Mutating a minibinder against a YegJ family protein

The target, a Mesorhizobium YegJ family protein or one domain of it: MTAATAQALARLDEFLALSEAPPPGTDRFKLKVKVRDGNVTEHFWVIPFRRTETGFVGILANEPEEVHNVVLGQNIEFTRDDVSDWGYTRDGRQVGSFTVCVMFKRISKEEADTMRDKYGFDC

The starting minibinder, 66 residues long: MSIKKQAREVFKEYGVDFSEAEKVYEEKGMDIQDFMLYLIKWLKKNSDDKEMYKKISALYLIAILR

A model of the two together, with the target as the first chain:
Amino acid sequence: MTAATAQALARLDEFLALSEAPPPGTDRFKLKVKVRDGNVTEHFWVIPFRRTETGFVGILANEPEEVHNVVLGQNIEFTRDDVSDWGYTRDGRQVGSFTVCVMFKRISKEEADTMRDKYGFDC
Amino acid sequence: MSIKKQAREVFKEYGVDFSEAEKVYEEKGMDIQDFMLYLIKWLKKNSDDKEMYKKISALYLIAILR
């Protein structure tokens, strides 16, 4: 996850600008956000989101598996330091989601090819 | 419903005990992707039920998208 997160963060400002002025054919702008509960950290997609004066606010889009201090659908506040990935869709193709692309190396070629075809991944 | 809870429901549907897998998840501090990979490997070793495998595999692929 570390290299994938570095890729995402290197282009985060580019992504944010795009999310605030979306070109035609783009949608589903999302941020992946770290949530800490004691010694446990869990990552969540947050969509939709908006910028605030001090950071961001958005809707947690995954059911927690490990943490107990948030719920699916909760409006959470977070900062840039909490972001671990970003993603959006352009004409049916995934852009970003670098941490998902890492997982394609951990599954079979057949499974990865199926995911690429079904969800529009090029990685 | 969380991916883990959905996997538990599939195990229940097919009469397969989930308690050992749940204990492994909790004791080893796995993220959901590692856990679902563990379940897939466990099923390949311990079950010949192709329909159960398909259902667990679908949840595994959803976990990959997280």

The site on the target combines an acidic loop (E63, E65, E66), strand residues including K32, E42 and W45, and a largely helical patch where hydrophobic M103, I107 and M115 lie near charged R106 and E111. All structures and binding outcomes here are computed rather than measured. Each mutant is made from and compared with the baseline, the best design so far.

Q: Binder K4, in helix 1, makes a backbone hydrogen bond to target E65. What does K4T do?

A: The mutant is expected to be a much weaker binder. It cannot be placed reliably on the target, and the old contact, which needs no particular side chain, does not explain why.

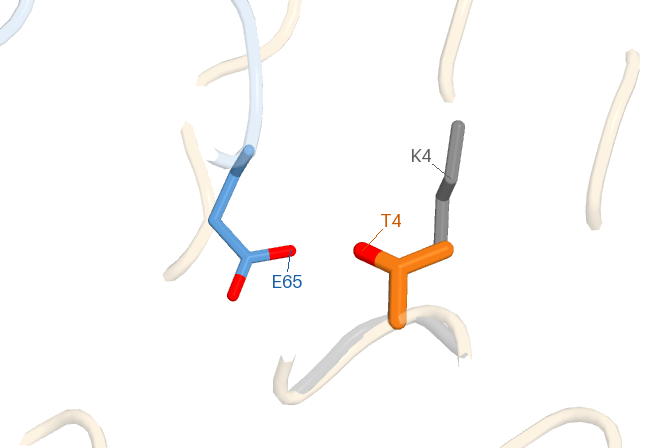
K4T laid onto the earlier design's pose by target E65, with the old side chain gray, the new one orange and target residues blue. In every panel, a dashed line is a polar contact in that particular model; the text follows the consensus of the predictions, so the two can differ.

Q: In helix 3, binder D34 forms a salt bridge with target R106. How does D34R fare?

A: This mutation is predicted to be harmful. The new arginine sits close to R106, so repulsion probably replaces attraction.

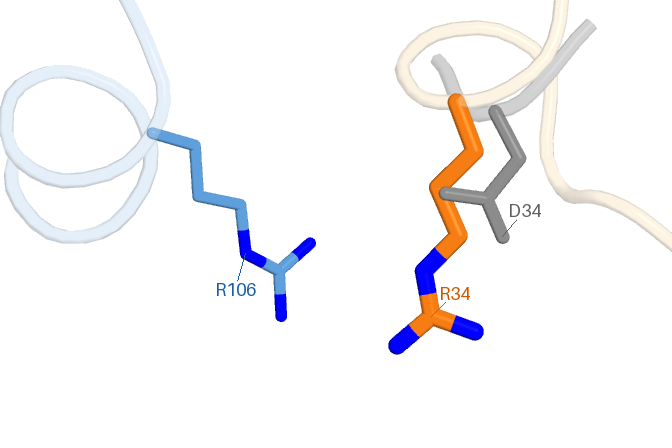
D34R with target R106.

Q: Binder S2, in the N-terminal loop, rests against target E63 and hydrogen bonds to E65. What follows from S2K?

A: A far weaker binder is expected, with no dependable pose. Lysine complements the loop's charge, but may be too long to reproduce serine's close hydrogen bond.

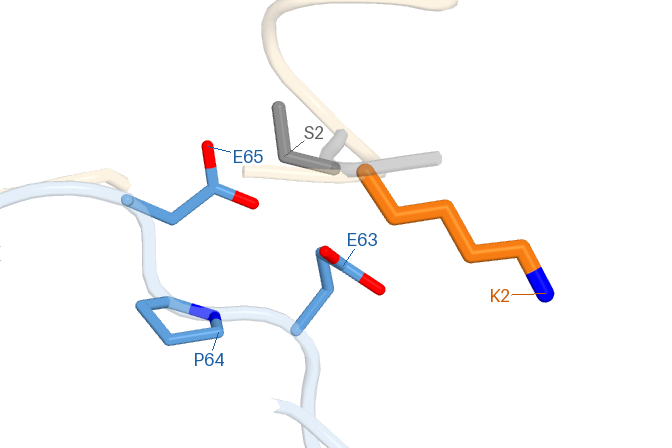
S2K laid onto the earlier pose, with target E63, P64 and E65.

Q: Next door, binder M1 only grazes target E63. What about M1Y?

A: The change is predicted to be very harmful, and the binding mode becomes uncertain. So slight an original contact offers little explanation.

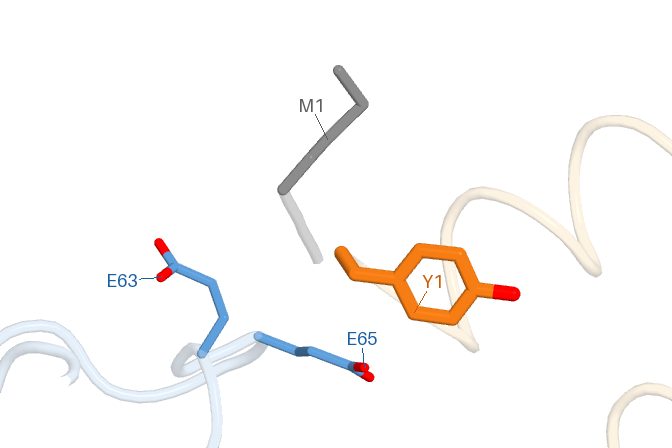
M1Y with target E63 and E65.

Q: Binder D31, in the loop before helix 3, brushes target E66. How does D31N compare?

A: It is expected to be a stronger binder and becomes the baseline. N31 still has only marginal contact with E66. Asparagine keeps the shape of aspartate without the charge, which plausibly eases repulsion from the acidic loop.

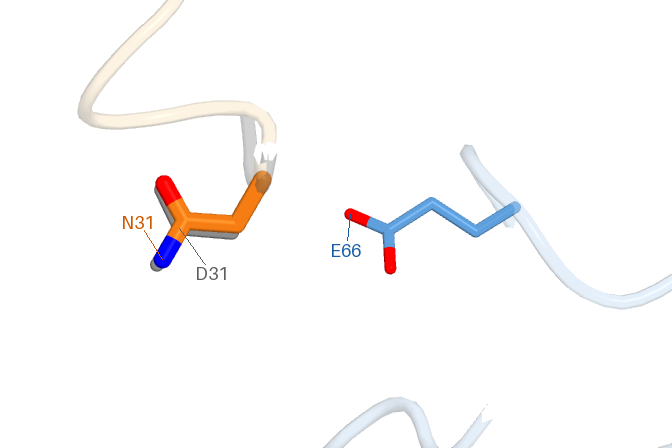
D31N with target E66.

Q: With D31N in place, binder K4 still bonds to target E65 through its backbone. What does K4T do here?

A: This time it is predicted to be helpful, and it is carried forward. T4 keeps the backbone bond and adds a side-chain hydrogen bond to E65, a likely source of the gain. Only D31N separates the two K4T mutants, so background matters, though the contacts do not show how.

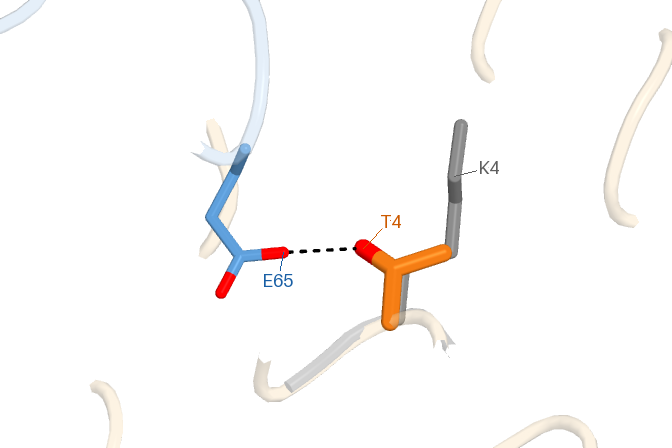
K4T with target E65.

Q: Binder I3, in helix 1, also offers its backbone to target E65. What is the effect of I3V?

A: The mutant is expected to be a weaker binder. V3 retains the hydrogen bond and binder S2 gains one to E65, leaving the decline unexplained.

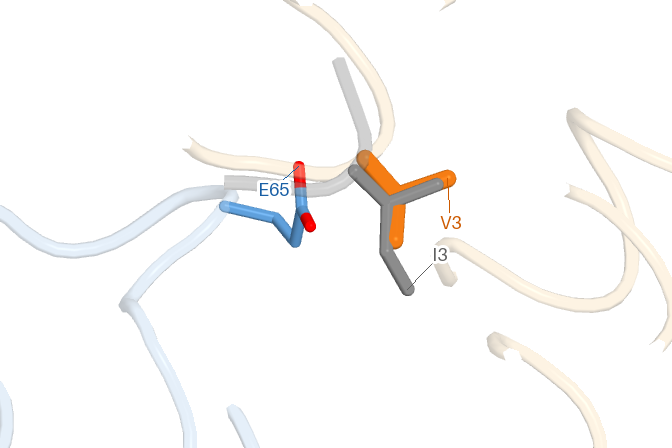
I3V with target E65.

Q: The binder's C-terminal R66 forms salt bridges with target E42 and E65, hydrogen bonds to the backbones of H43 and E63, and lies against N62. Its own backbone bonds to target K32. What happens with R66E?

A: The mutation is predicted to be severely harmful, and no convincing complex emerges. Glutamate would put negative charge between acidic target residues, probably turning salt bridges into repulsion.

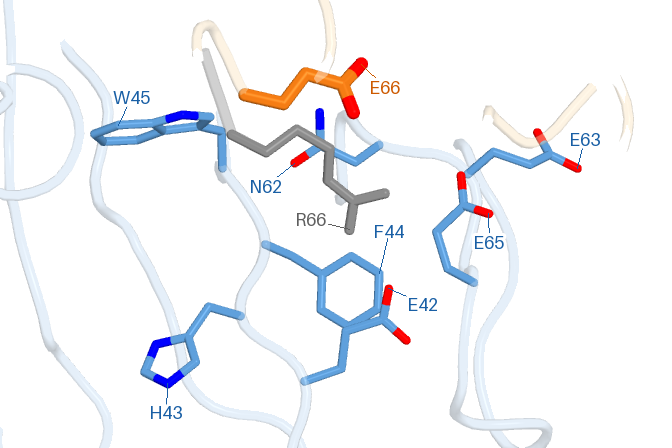
R66E laid onto the earlier pose, near target E42, H43 and E65.

Q: Binder L37, in helix 3, lightly contacts target R106. How does L37W fare?

A: It is predicted to be harmless but no improvement, so the baseline keeps leucine. W37 finds no lasting contact with the target, and its extra bulk apparently goes unused.

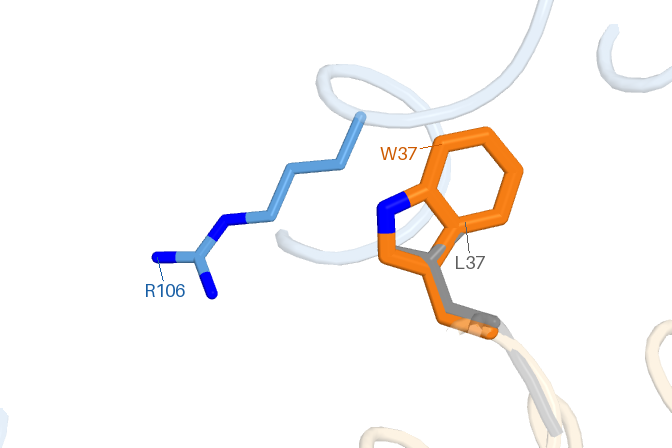
L37W with target R106.

Q: On the same helix, binder Q33 leans on target M103. What does Q33L do?

A: A much weaker binder is expected. L33 still meets M103, but binder Y25 loses its packing against target E66. Although leucine suits a methionine neighbor chemically, it may shift how the binder sits.

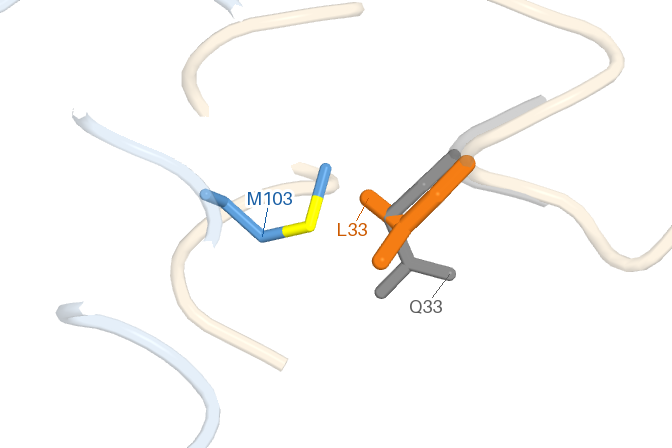
Q33L with target M103.

Q: Binder R66 bridges target E42 and E65. What is the result of R66A?

A: Alanine is predicted to be very harmful, leaving the binder without a reliable placement. A methyl group cannot reach arginine's partners, which suggests that simply avoiding negative charge here is not enough.

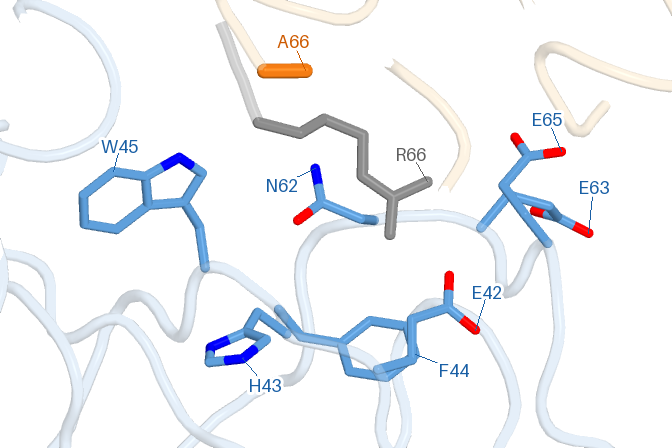
R66A laid onto the earlier pose, near target E42, N62 and E65.

Q: Binder D49 lies in a loop with no consistent target contact. What about D49N?

A: The mutation is predicted to be neutral and is not kept. N49 does not engage the target either, so its charge probably matters little this far from the site.

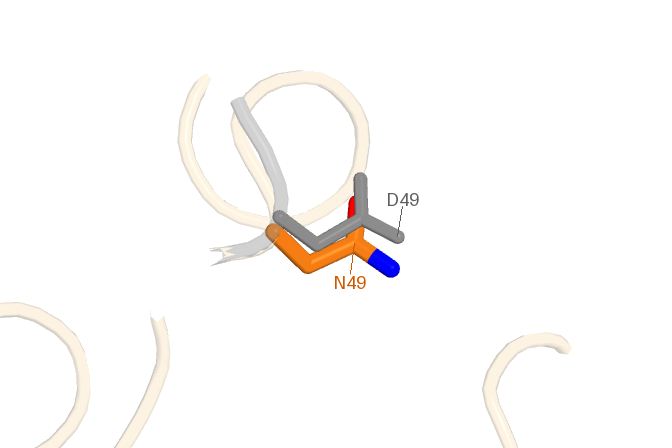
D49N, with no target residue close enough to draw.

Q: Binder I32, in helix 3, packs against target E65 and makes a backbone hydrogen bond to target E66. How does I32N compare?

A: It is expected to be a far weaker binder, and its pose is uncertain. Small, polar asparagine probably lacks the hydrocarbon surface that isoleucine lays against E65.

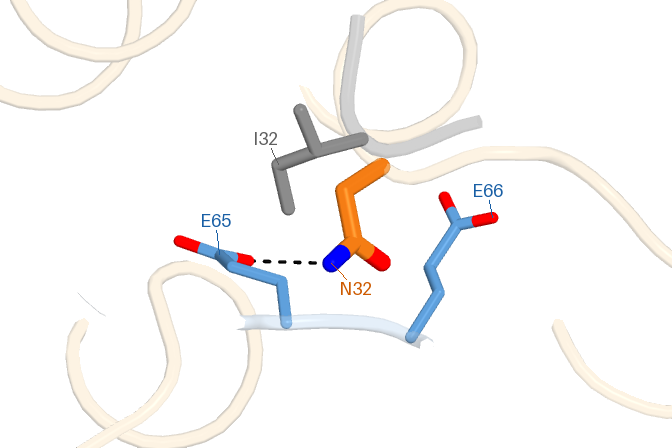
I32N with target E65 and E66.

Q: Besides its salt bridges, binder R66 packs against target N62. What does an aromatic ring do in R66F?

A: The substitution is predicted to be highly harmful, with no trustworthy bound arrangement. Phenylalanine supplies bulk, but its ring has neither the charge nor the hydrogen-bond donors that this acidic spot seems to need.

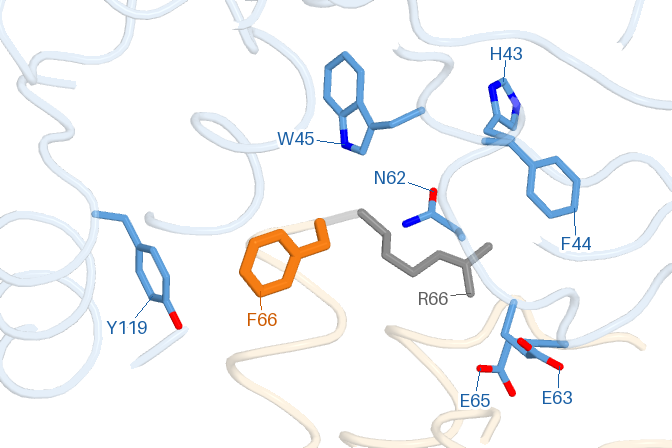
R66F laid onto the earlier pose, near target F44, W45, N62 and E65.

Q: R66M puts a flexible, unbranched side chain where the binder's arginine meets target E42 and E65. What follows?

A: Again a much weaker binder is expected, and the complex is poorly defined. Methionine mimics arginine's stem without its charged tip, pointing to the charge as the missing feature.

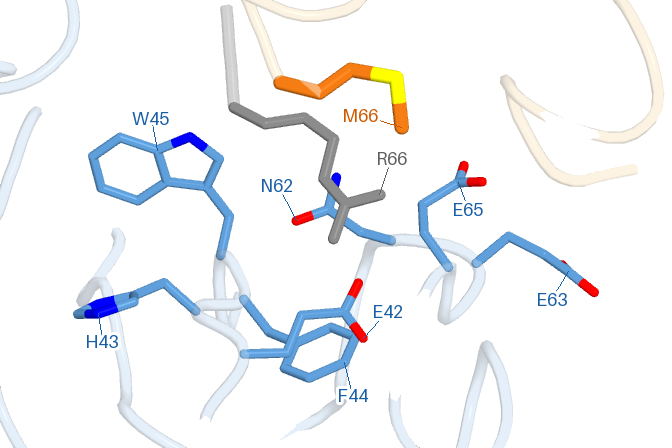
R66M laid onto the earlier pose, near target E42, N62 and E65.

Q: Binder I40, in helix 3, has no regular partner on the target. What is the effect of I40R?

A: The mutation is predicted to be helpful and joins the baseline. R40 forms a salt bridge with target E111, and binder L61 gains packing against target I107. Arginine's reach and charge appear to extend the interface.

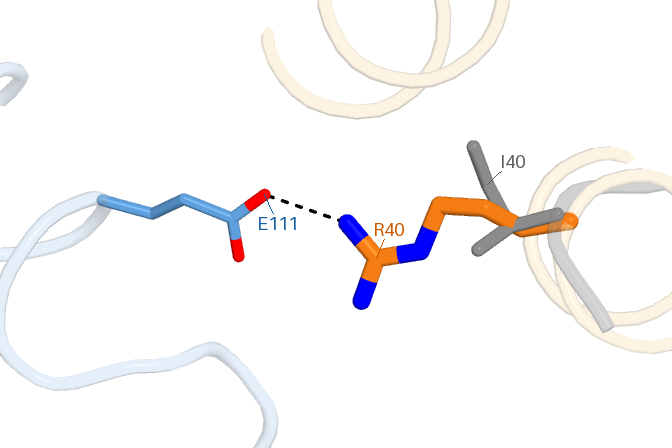
I40R with target E111.

Q: Binder I32 still lies against target E65 and bonds through its backbone to target E66. How does I32K fare?

A: This mutant is expected to be a weaker binder. The lysine keeps both contacts and adds a salt bridge to target E42 and a hydrogen bond to the H43 backbone, while binder S2 gains a bond to E65. However, binder R66 loses its links to target E42 and the E63 backbone. The lysine may be competing with a better-placed arginine.

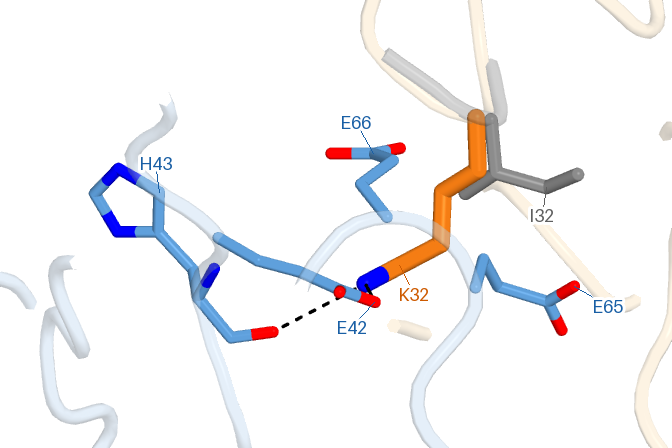
I32K with target E42, H43, E65 and E66.

Q: In this baseline, binder R66 pairs with target E42 and E65 and also contacts K32, N62 and the E63 backbone. What does R66K do?

A: Lysine is predicted to be harmless, with no clear gain, so arginine stays. K66 holds on to target K32, E42 and N62 but lacks the E65 bridge and the E63 bond. Binder I3 gains packing against E65, while binder S2 loses it against E63. A long, positive side chain reaching E42 seems sufficient.

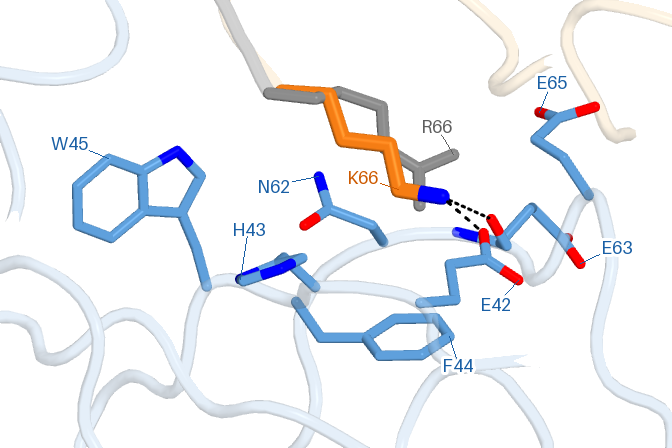
R66K with target E42, N62, E63 and E65.

Q: Binder M30, in the loop before helix 3, just skims target E66. What happens with M30S?

A: The change is predicted to be harmful. S30 remains at the fringe of E66, and binder D34 recovers a salt bridge with target R106 that the baseline lacks. These contacts do not account for the result.

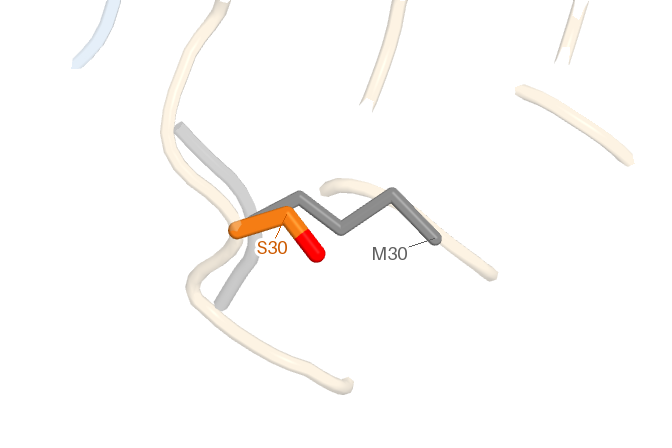
M30S, with no target residue near enough to show.

The best design carries D31N, K4T and I40R, has a confidently modelled interface, and is expected to be a much stronger binder than the start. Its sequence is: MSITKQAREVFKEYGVDFSEAEKVYEEKGMNIQDFMLYLRKWLKKNSDDKEMYKKISALYLIAILR

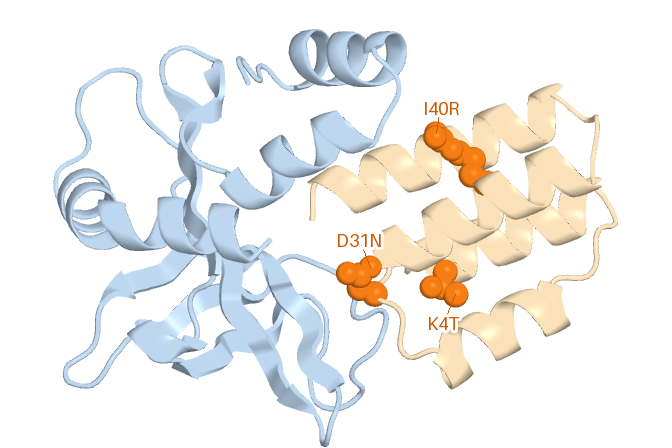
The final complex, with the target pale blue, the binder pale orange and the side chains changed by K4T, D31N and I40R as orange spheres.

The predictions favor a binder that meets the target's acidic residues with hydrogen-bond donors and well-placed positive charge. On the binder, that means arginine or lysine at 66 for target E42, arginine at 40 for target E111, and neutral asparagine at 31 near target E66. With N31 present, they favor threonine at 4 for target E65, alongside small, polar S2 and isoleucines at 3 and 32. Binder Y60, L61, I64 and L65 in helix 4 cover the target's hydrophobic patch in the model, though no mutant tests them.

The predictions disfavor uncharged or acidic side chains at binder position 66, asparagine or lysine at 32, lysine at 2, and arginine at 34 facing target R106. They also favor keeping binder Q33 over leucine, and M1 and M30 over the replacements tried, even though both methionines make little contact with the target.